The target is a type II toxin-antitoxin system VapC family toxin from Leptospira.

Target sequence: MILIDTHIWIWWVSGSEQLKLSEKRELDKLLEPPCIVAVSLWELSLLFQLERISFKIPIFEWLELATNPSLVRILDCTPEIAKELIKLPKAMHRDPADRLILATAKANDLVLMTRDKNLDRLCKMNSLRIQNL

Starting binder sequence: QIDDEEEIIEAIKMAKEAVKQGKLDISEVLILLKLFDEYIEKKDGDSRELRKLLRELVIEVLKNYIVIN

This is the structural model for those sequences.
């Protein structure tokens, strides 16, 4: 099962050309929906507030559609994820969202799809599985 | 039961085409999605292909209403 980060999620559901064709093909062929971490909803709200994205309908209606269960599975923070957060190396990037994404991937044995070079590097350094596309 | 599923498949495909043509507003889409979600939730057997088809409709809708700066 695949965990996608916030940018991959937004690009995929918006049909953005920023998503690579290989990433799009991988996501589109899934029978089970990919996962996002609940923190991705918070990151979406920040992108909206920063005017990095805007919507032609009320954001609440767009969010309801973008979180449809046939589209994505939302993973909440759990005690198991907190245990994995504690295990992350001290040299790791301090971004709370990145830490949650990595810990969630490890706690749930998920393959991470990301374009964030810091997450990619940290996955390789910590023997976490990452989708290489 | 098979006939019902084939009718739902056809309805999703028609809705997707109508969205592409700008023939449905957001309130009509939300009503249709609710009906499709309820059918899939109550359906017996494997619903994975039907959920994948519904996903295609949802993405077609979403991309019409977002601007990435």
């Amino acid at each position: 099962m695949i965990l996608i980060d916030t940018h991959i999620w937004i690009w995929w559901v918006s049909g953005s050309e920023q998503l690579k064709l290989s990433e799009k093909r991988e996501l589109d062929k899934l029978l089970e929906p990919p996962c996002i971490v609940a923190v991705s909803l918070w990151e979406l709200s920040l992108l909206f507030q920063l005017e990095r994205i805007s919507f032609k309908i009320p954001i609440f209606e767009w969010l309801e559609l973008a979180t449809n269960p046939s589209l994505v599975r939302i993973l909440d923070c759990t005690p198991e994820i907190a245990k994995e957060l504690i295990k992350l190396p001290k040299a790791m990037h301090r971004d709370p969202a990145d830490r949650l994404i990595l810990a969630t991937a490890k706690a749930n044995d998920l393959v991470l799809m990301t374009r964030d070079k810091n997450l990619d590097r940290l996955c390789k350094m910590n023997s976490l599985r990452i989708q290489n596309l | 039961q098979i006939d019902d599923e084939e009718e739902i498949i056809e309805a999703i495909k028609m809705a997707k085409e109508a969205v592409k043509q700008g023939k449905l507003d957001i309130s009509e889409v939300l009503i249709l999605l609710k009906l499709f979600d309820e059918y899939i939730e109550k359906k017996d057997g494997d619903s994975r292909e039907l959920r994948k088809l519904l996903r295609e409709l949802v993405i077609e809708v979403l991309k019409n209403y977002i601007v990435i700066n």

Everything said here about structures and binding comes from computational prediction, not from measurement.

In trial 1, the binder with D37S, I59V and Y65L was predicted to underperform the parent sequence, which was the starting design. All three side chains got smaller. Binder S37 lost the hydrogen bond that aspartate had made to target N68, and V59 only grazed the target's W12, V13 and L71, where isoleucine had packed. Binder L65 kept the backbone hydrogen bond to target K56 and the contact with I57, but no longer packed on K56. Any of these losses could have mattered, and none of the substitutions was kept.

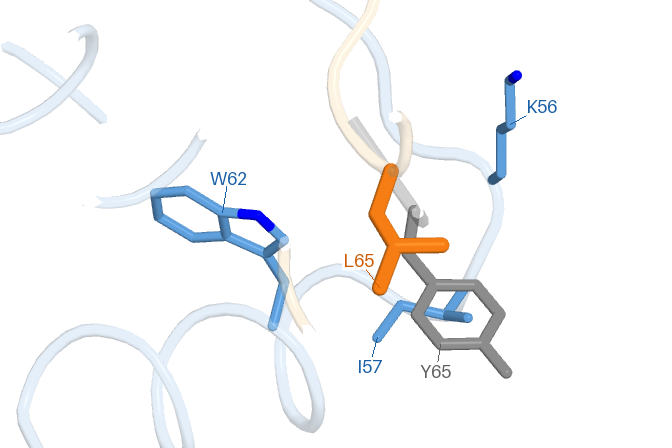
Y65L beside target K56, I57 and W62, with the old side chain in gray, the new one in orange and the target's residues in blue. Throughout, dashed lines are the polar contacts of just the one model drawn; the text goes by what most predictions agree on, which may be fewer bonds.

In trial 2, modelled engagement of the target by the V67N variant waned. Position 67 lies in the binder's short strand, and both residues made the same backbone hydrogen bond to target S54. Valine suits a strand much better than asparagine does, so the cost may have been a less stable strand. Farther away, binder I59, L62 and K63 each lost some contact with the target.

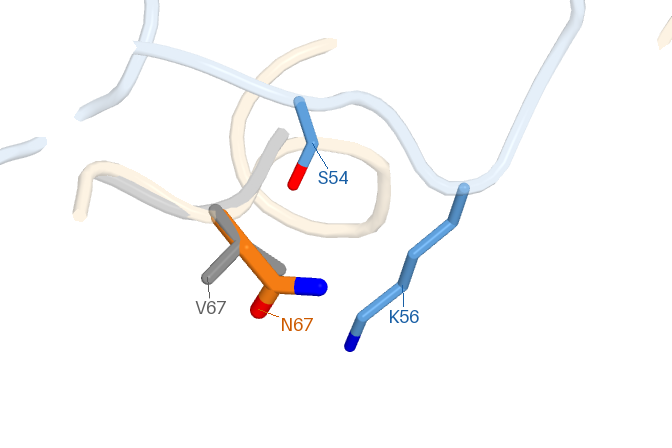
V67N with target S54 and K56.

In trial 3, predicted binding after L54Y, R55Y and L62M was far weaker. In the parent sequence, binder L54 hardly reached target S70, but R55 packed on W12, S70 and L71 and hydrogen-bonded to the backbone of target L30. Binder L62 sat against the target's hydrophobic V13, W62, L65 and A66. The variant could not be placed on the target with confidence, so there were no new contacts to compare. Changing two well-connected residues of the third helix at once is a plausible cause.

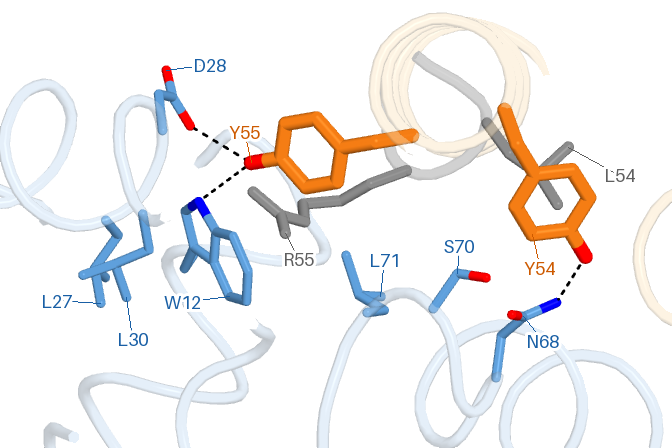
R55Y and L54Y among target residues including W12, L30, S70 and L71.

In trial 4, the binder with R51Q, V58Y and N69Y was predicted to outbind the parent sequence. Binder Y58 kept valine's packing on target L65 and N68 and added a hydrogen bond to N68. At the binder's C-terminus, Y69 gave up asparagine's hydrogen bond to the backbone of target E51 but kept the backbone pairing with R52. It also spread its packing from R52 to I53 and S54 and hydrogen-bonded to S54. Binder Q51 made less contact with target S70 than arginine had. The tyrosines, each offering a broad ring and a polar tip, are the likelier source of the gain, though this trial could not divide the credit. All three substitutions entered the parent sequence.

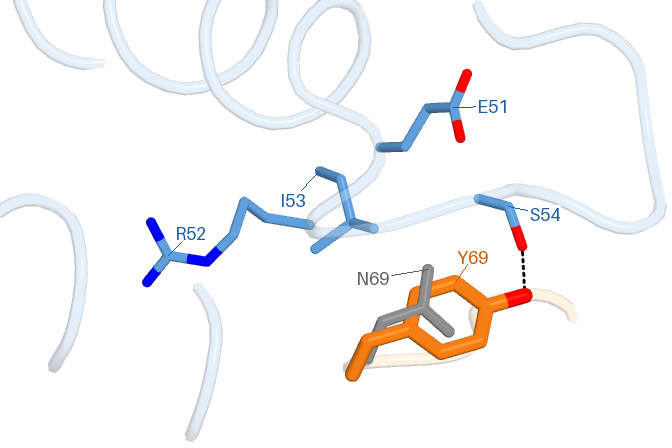
N69Y with target E51, R52, I53 and S54.

In trial 5, predicted engagement of the target by the L62F variant fell sharply. Leucine had fitted among the target's V13, W62, L65 and A66, whereas phenylalanine left the binder without a reliable modelled position. Both are hydrophobic, so this site probably selects for size and shape, with too little room for a rigid ring.

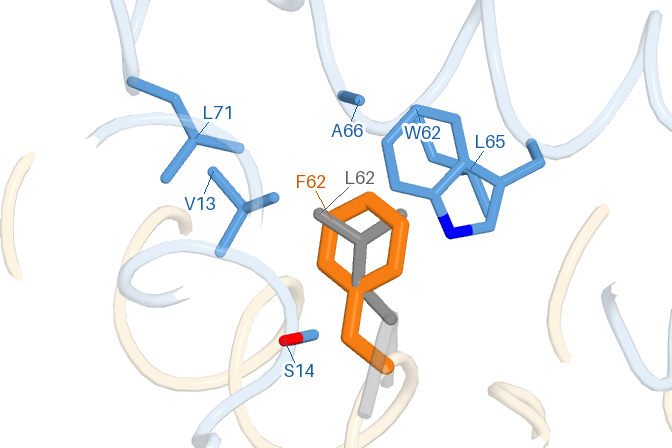
L62F among target V13, S14, W62, L65, A66 and L71.

In trial 6, binding after Y69F was computed to be weaker. Phenylalanine preserved the backbone pairing with target R52 and the packing on R52, I53 and S54, but had no hydroxyl to bond with S54. That suggests the tyrosine's tip contributed something beyond its ring. Contacts also disappeared at the start of the binder's third helix, including a salt bridge that its R48 had formed with target E32, so the hydroxyl's bond may not be the whole explanation.

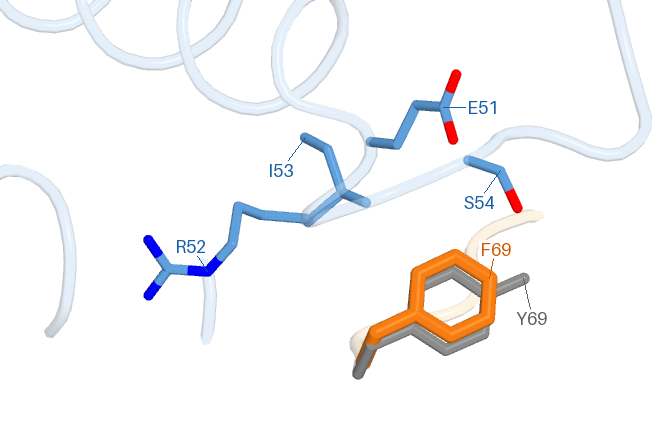
Y69F with target E51, R52, I53 and S54.

In trial 7, the binder with R55L was predicted to underperform the parent sequence by a wide margin. Arginine had been doing two jobs, packing on target W12, S70 and L71 while hydrogen-bonding to the backbone of L30, L31 and S70. Leucine retained only the packing on W12 and L71, and the nearby binder residues R48, E49 and K52 lost contacts too. Backbone carbonyls need a donor, which leucine cannot supply, so the guanidinium group probably anchored this end of the helix.

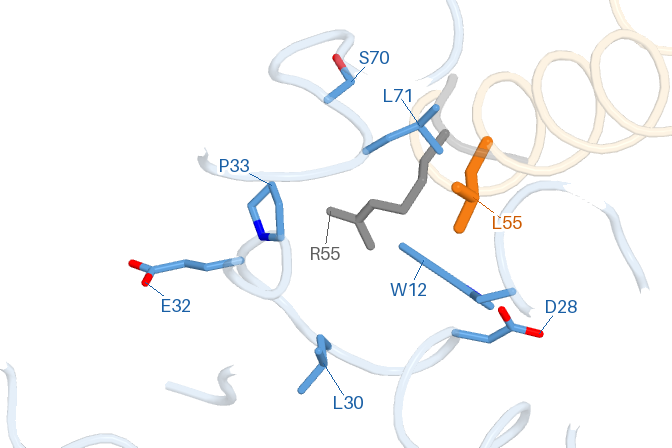
R55L with target residues including W12, L30, S70 and L71.

In trial 8, modelled engagement of the target by the K63R variant declined. Lysine had packed on target S14 and G15, while arginine reached only S14. The binder also lost its D37 hydrogen bond to target N68 and its R48 salt bridge to E32. Since the charge was unchanged, the bulkier tip may simply have fitted this turn of the target less well.

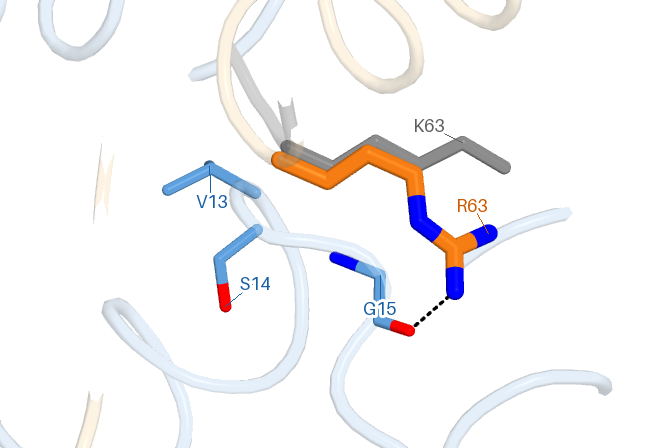
K63R with target V13, S14 and G15.

In trial 9, predicted binding after Y65I was much weaker. Tyrosine, in the loop leading into the binder's strand, had packed on target K56 and I57. Isoleucine kept the backbone hydrogen bond to K56 and packed on I57 and W62, but lost the packing on K56, just as leucine had in trial 1. Binder I26 also came away from target I57. A flat ring can lie along the aliphatic stem of a lysine, and the shorter branched side chains apparently could not take over that role.

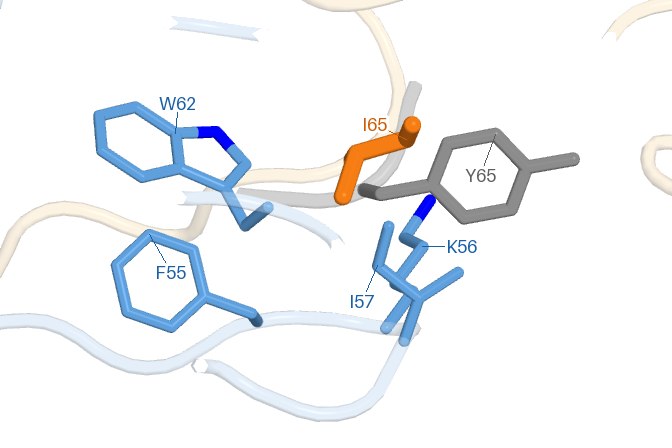
Y65I with target F55, K56, I57 and W62.

In trial 10, the binder with E49V, K52H and V61W was predicted to fall far short of the parent sequence. Binder V49 had no consistent contact with the target, where glutamate had packed on L31, and H52 moved to target D28 from lysine's place on K29 and L30. The R48 salt bridge to target E32 went as well. Binder W61 did gain packing on target I57 and L65, where valine had only brushed L65. The looser hold on the target's loop may have outweighed that gain, or the tryptophan may itself have shifted the helix.

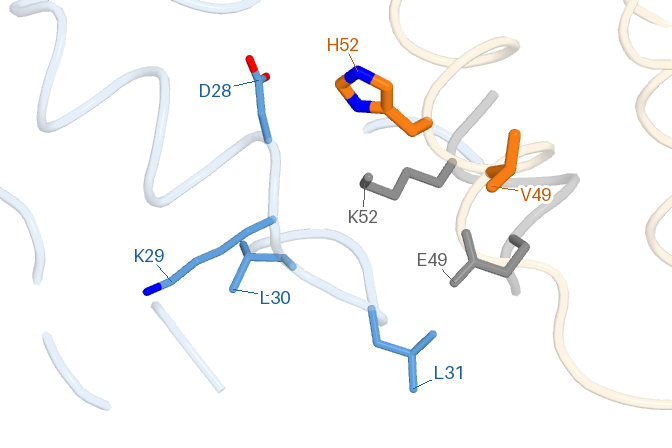
K52H and E49V with target D28, K29, L30 and L31.

In trial 11, predicted engagement of the target by the E49H variant intensified. Histidine packed on target L31 just as glutamate had, so the local contacts do not explain the gain. Elsewhere, binder K52 gained a hydrogen bond to the backbone of target D28, and binder I68 reached target I10. One possibility is that histidine removed a negative charge near the target's acidic D28 and E32 while still reaching L31, which valine had not managed. E49H was carried into the parent sequence.

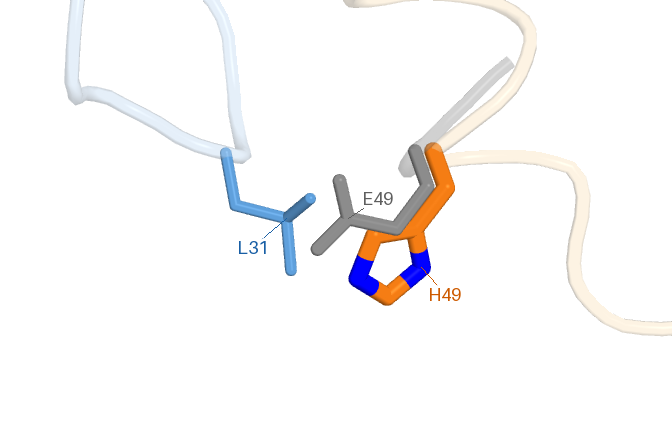
E49H with target L31.

In trial 12, binding after R48S, V67N and Y69N was computed to be far weaker. Binder S48 lost arginine's salt bridge to target E32 and scarcely met L31, and the neighboring H49 came off L31. Binder N69 recovered the hydrogen bond to the backbone of target E51 but gave up tyrosine's packing on I53 and S54 and its bond to S54. Binder N67 kept its backbone pairing. Both ends of the interface were thinned at once, which probably accounts for the size of the drop.

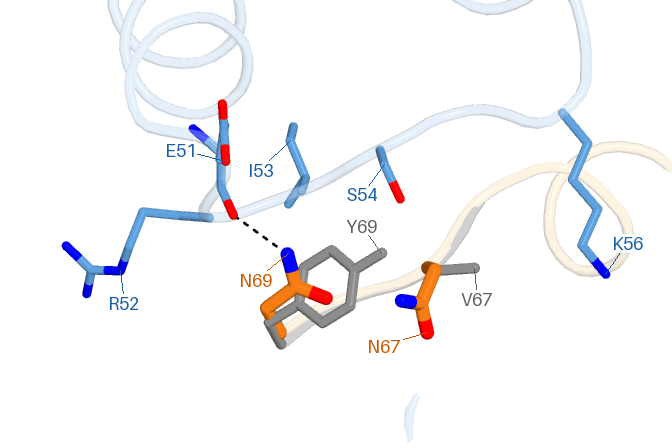
Y69N and V67N with target E51, R52, I53, S54 and K56.

In trial 13, the binder with L30K was predicted to roughly match the parent sequence. Leucine, on the binder's second helix, had packed on target L65, and lysine instead formed a salt bridge with target E61. The hydrophobic contact and the charge pair seem to have been of similar value. The parent sequence kept its leucine.

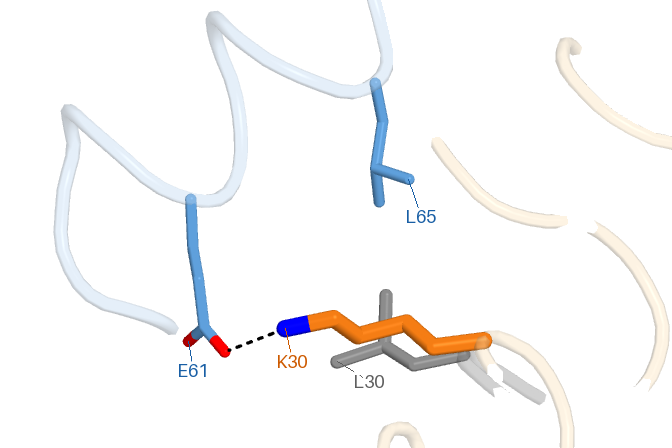
L30K with target E61 and L65.

In trial 14, modelled engagement of the target by the Y58L, V67N and I68V variant persisted essentially unchanged. Binder L58 still packed on target L65 and N68 without tyrosine's hydrogen bond, while V68 kept target I53 but lost I10, and Y69 lost its packing on target S54. On the other side of the ledger, binder N67 added a further hydrogen bond to S54, and binder Q51 and L54 settled onto target S70. These gains may have offset the losses, and the Y58 hydrogen bond appeared dispensable in this combination. The substitutions were not adopted.

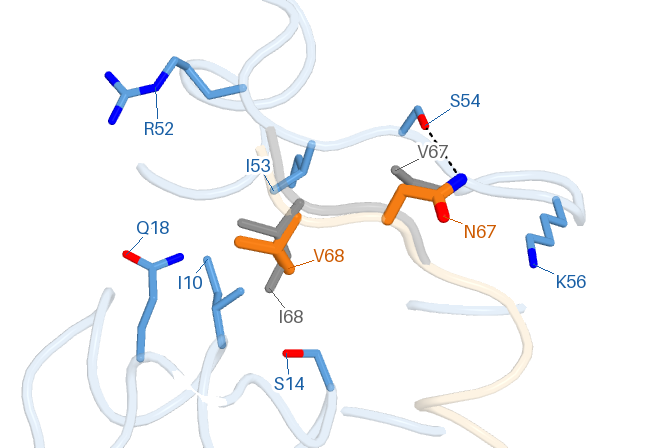
I68V and V67N with target residues including I10, I53, S54 and K56.

In trial 15, predicted binding after I59V, Y65L and V67N was considerably weaker. Binder V59 packed only on target W12, leaving V13 and L71, and binder L65 again failed to pack on target K56. Binder I26 lost target I57, while N67 made only the usual backbone bond to S54. New backbone hydrogen bonds from binder K63 to target V13 and from binder N64 to target K56 evidently did not compensate. The result agrees with trial 1, although I59V was never tested alone.

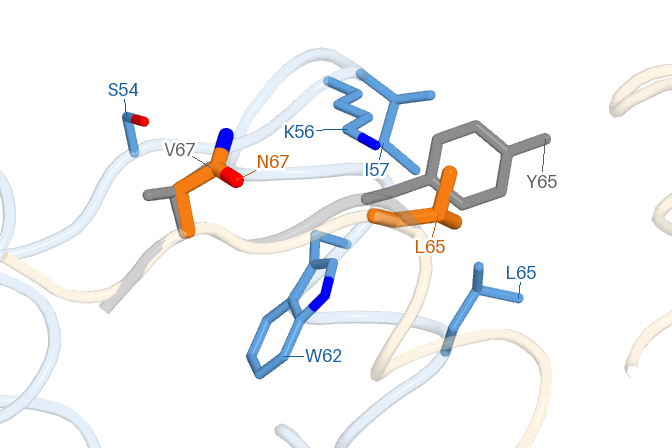
Y65L and V67N with target S54, K56, I57, W62 and L65.

In trial 16, the binder with V67N alone, now on the improved background, was predicted to underperform the parent sequence. The backbone hydrogen bond to target S54 remained, without the extra bond seen in trial 14. The contacts offer no explanation, but the result echoes trial 2 and again fits valine's preference for strands.

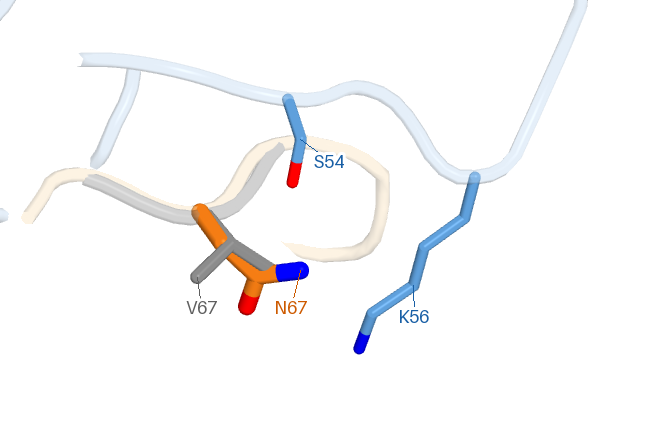
V67N with target S54 and K56.

The best design was therefore the one from trial 11, carrying E49H, R51Q, V58Y and N69Y. It had a confidently modelled interface and was predicted to bind far better than the starting design.

Final binder sequence: QIDDEEEIIEAIKMAKEAVKQGKLDISEVLILLKLFDEYIEKKDGDSRHLQKLLRELYIEVLKNYIVIY

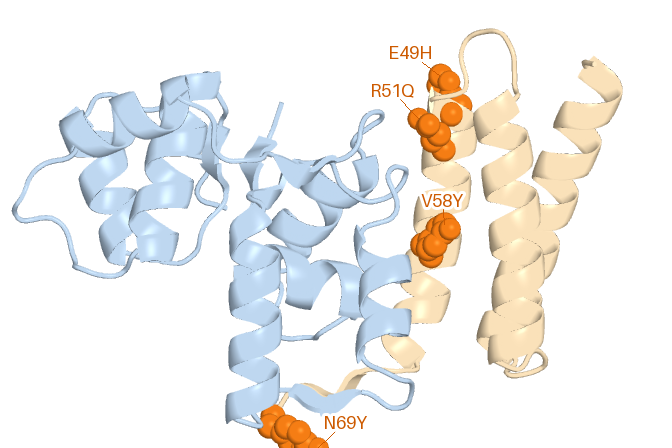
The whole final complex, with the target in pale blue, the binder in pale orange and the side chains that differ from the start as orange spheres.

For this target, the predictions favor a helix that lays well-fitted aliphatic side chains on the hydrophobic surface formed by target W12, V13, W62, L65 and L71. That means leucine rather than phenylalanine at binder position 62, and probably isoleucine rather than valine at 59. They favor arginine at binder 55 to bond with the target's backbone, and lysine at 63 against target S14 and G15. Along the target's D28 to E32 stretch, the best design used histidine at binder 49, with R48 and K52 supported by less direct evidence.

The predictions also favor a binder strand paired with the target's R52 to K56 backbone, with valine at 67 and tyrosines at 65 and 69. Binder position 30 accepted leucine or lysine, and 58 accepted leucine in place of tyrosine in one combination. The changes to avoid are a ring at 62, loss of the hydrogen-bond donors at 55 and 69, a smaller aliphatic residue at 65, and asparagine on its own at 67.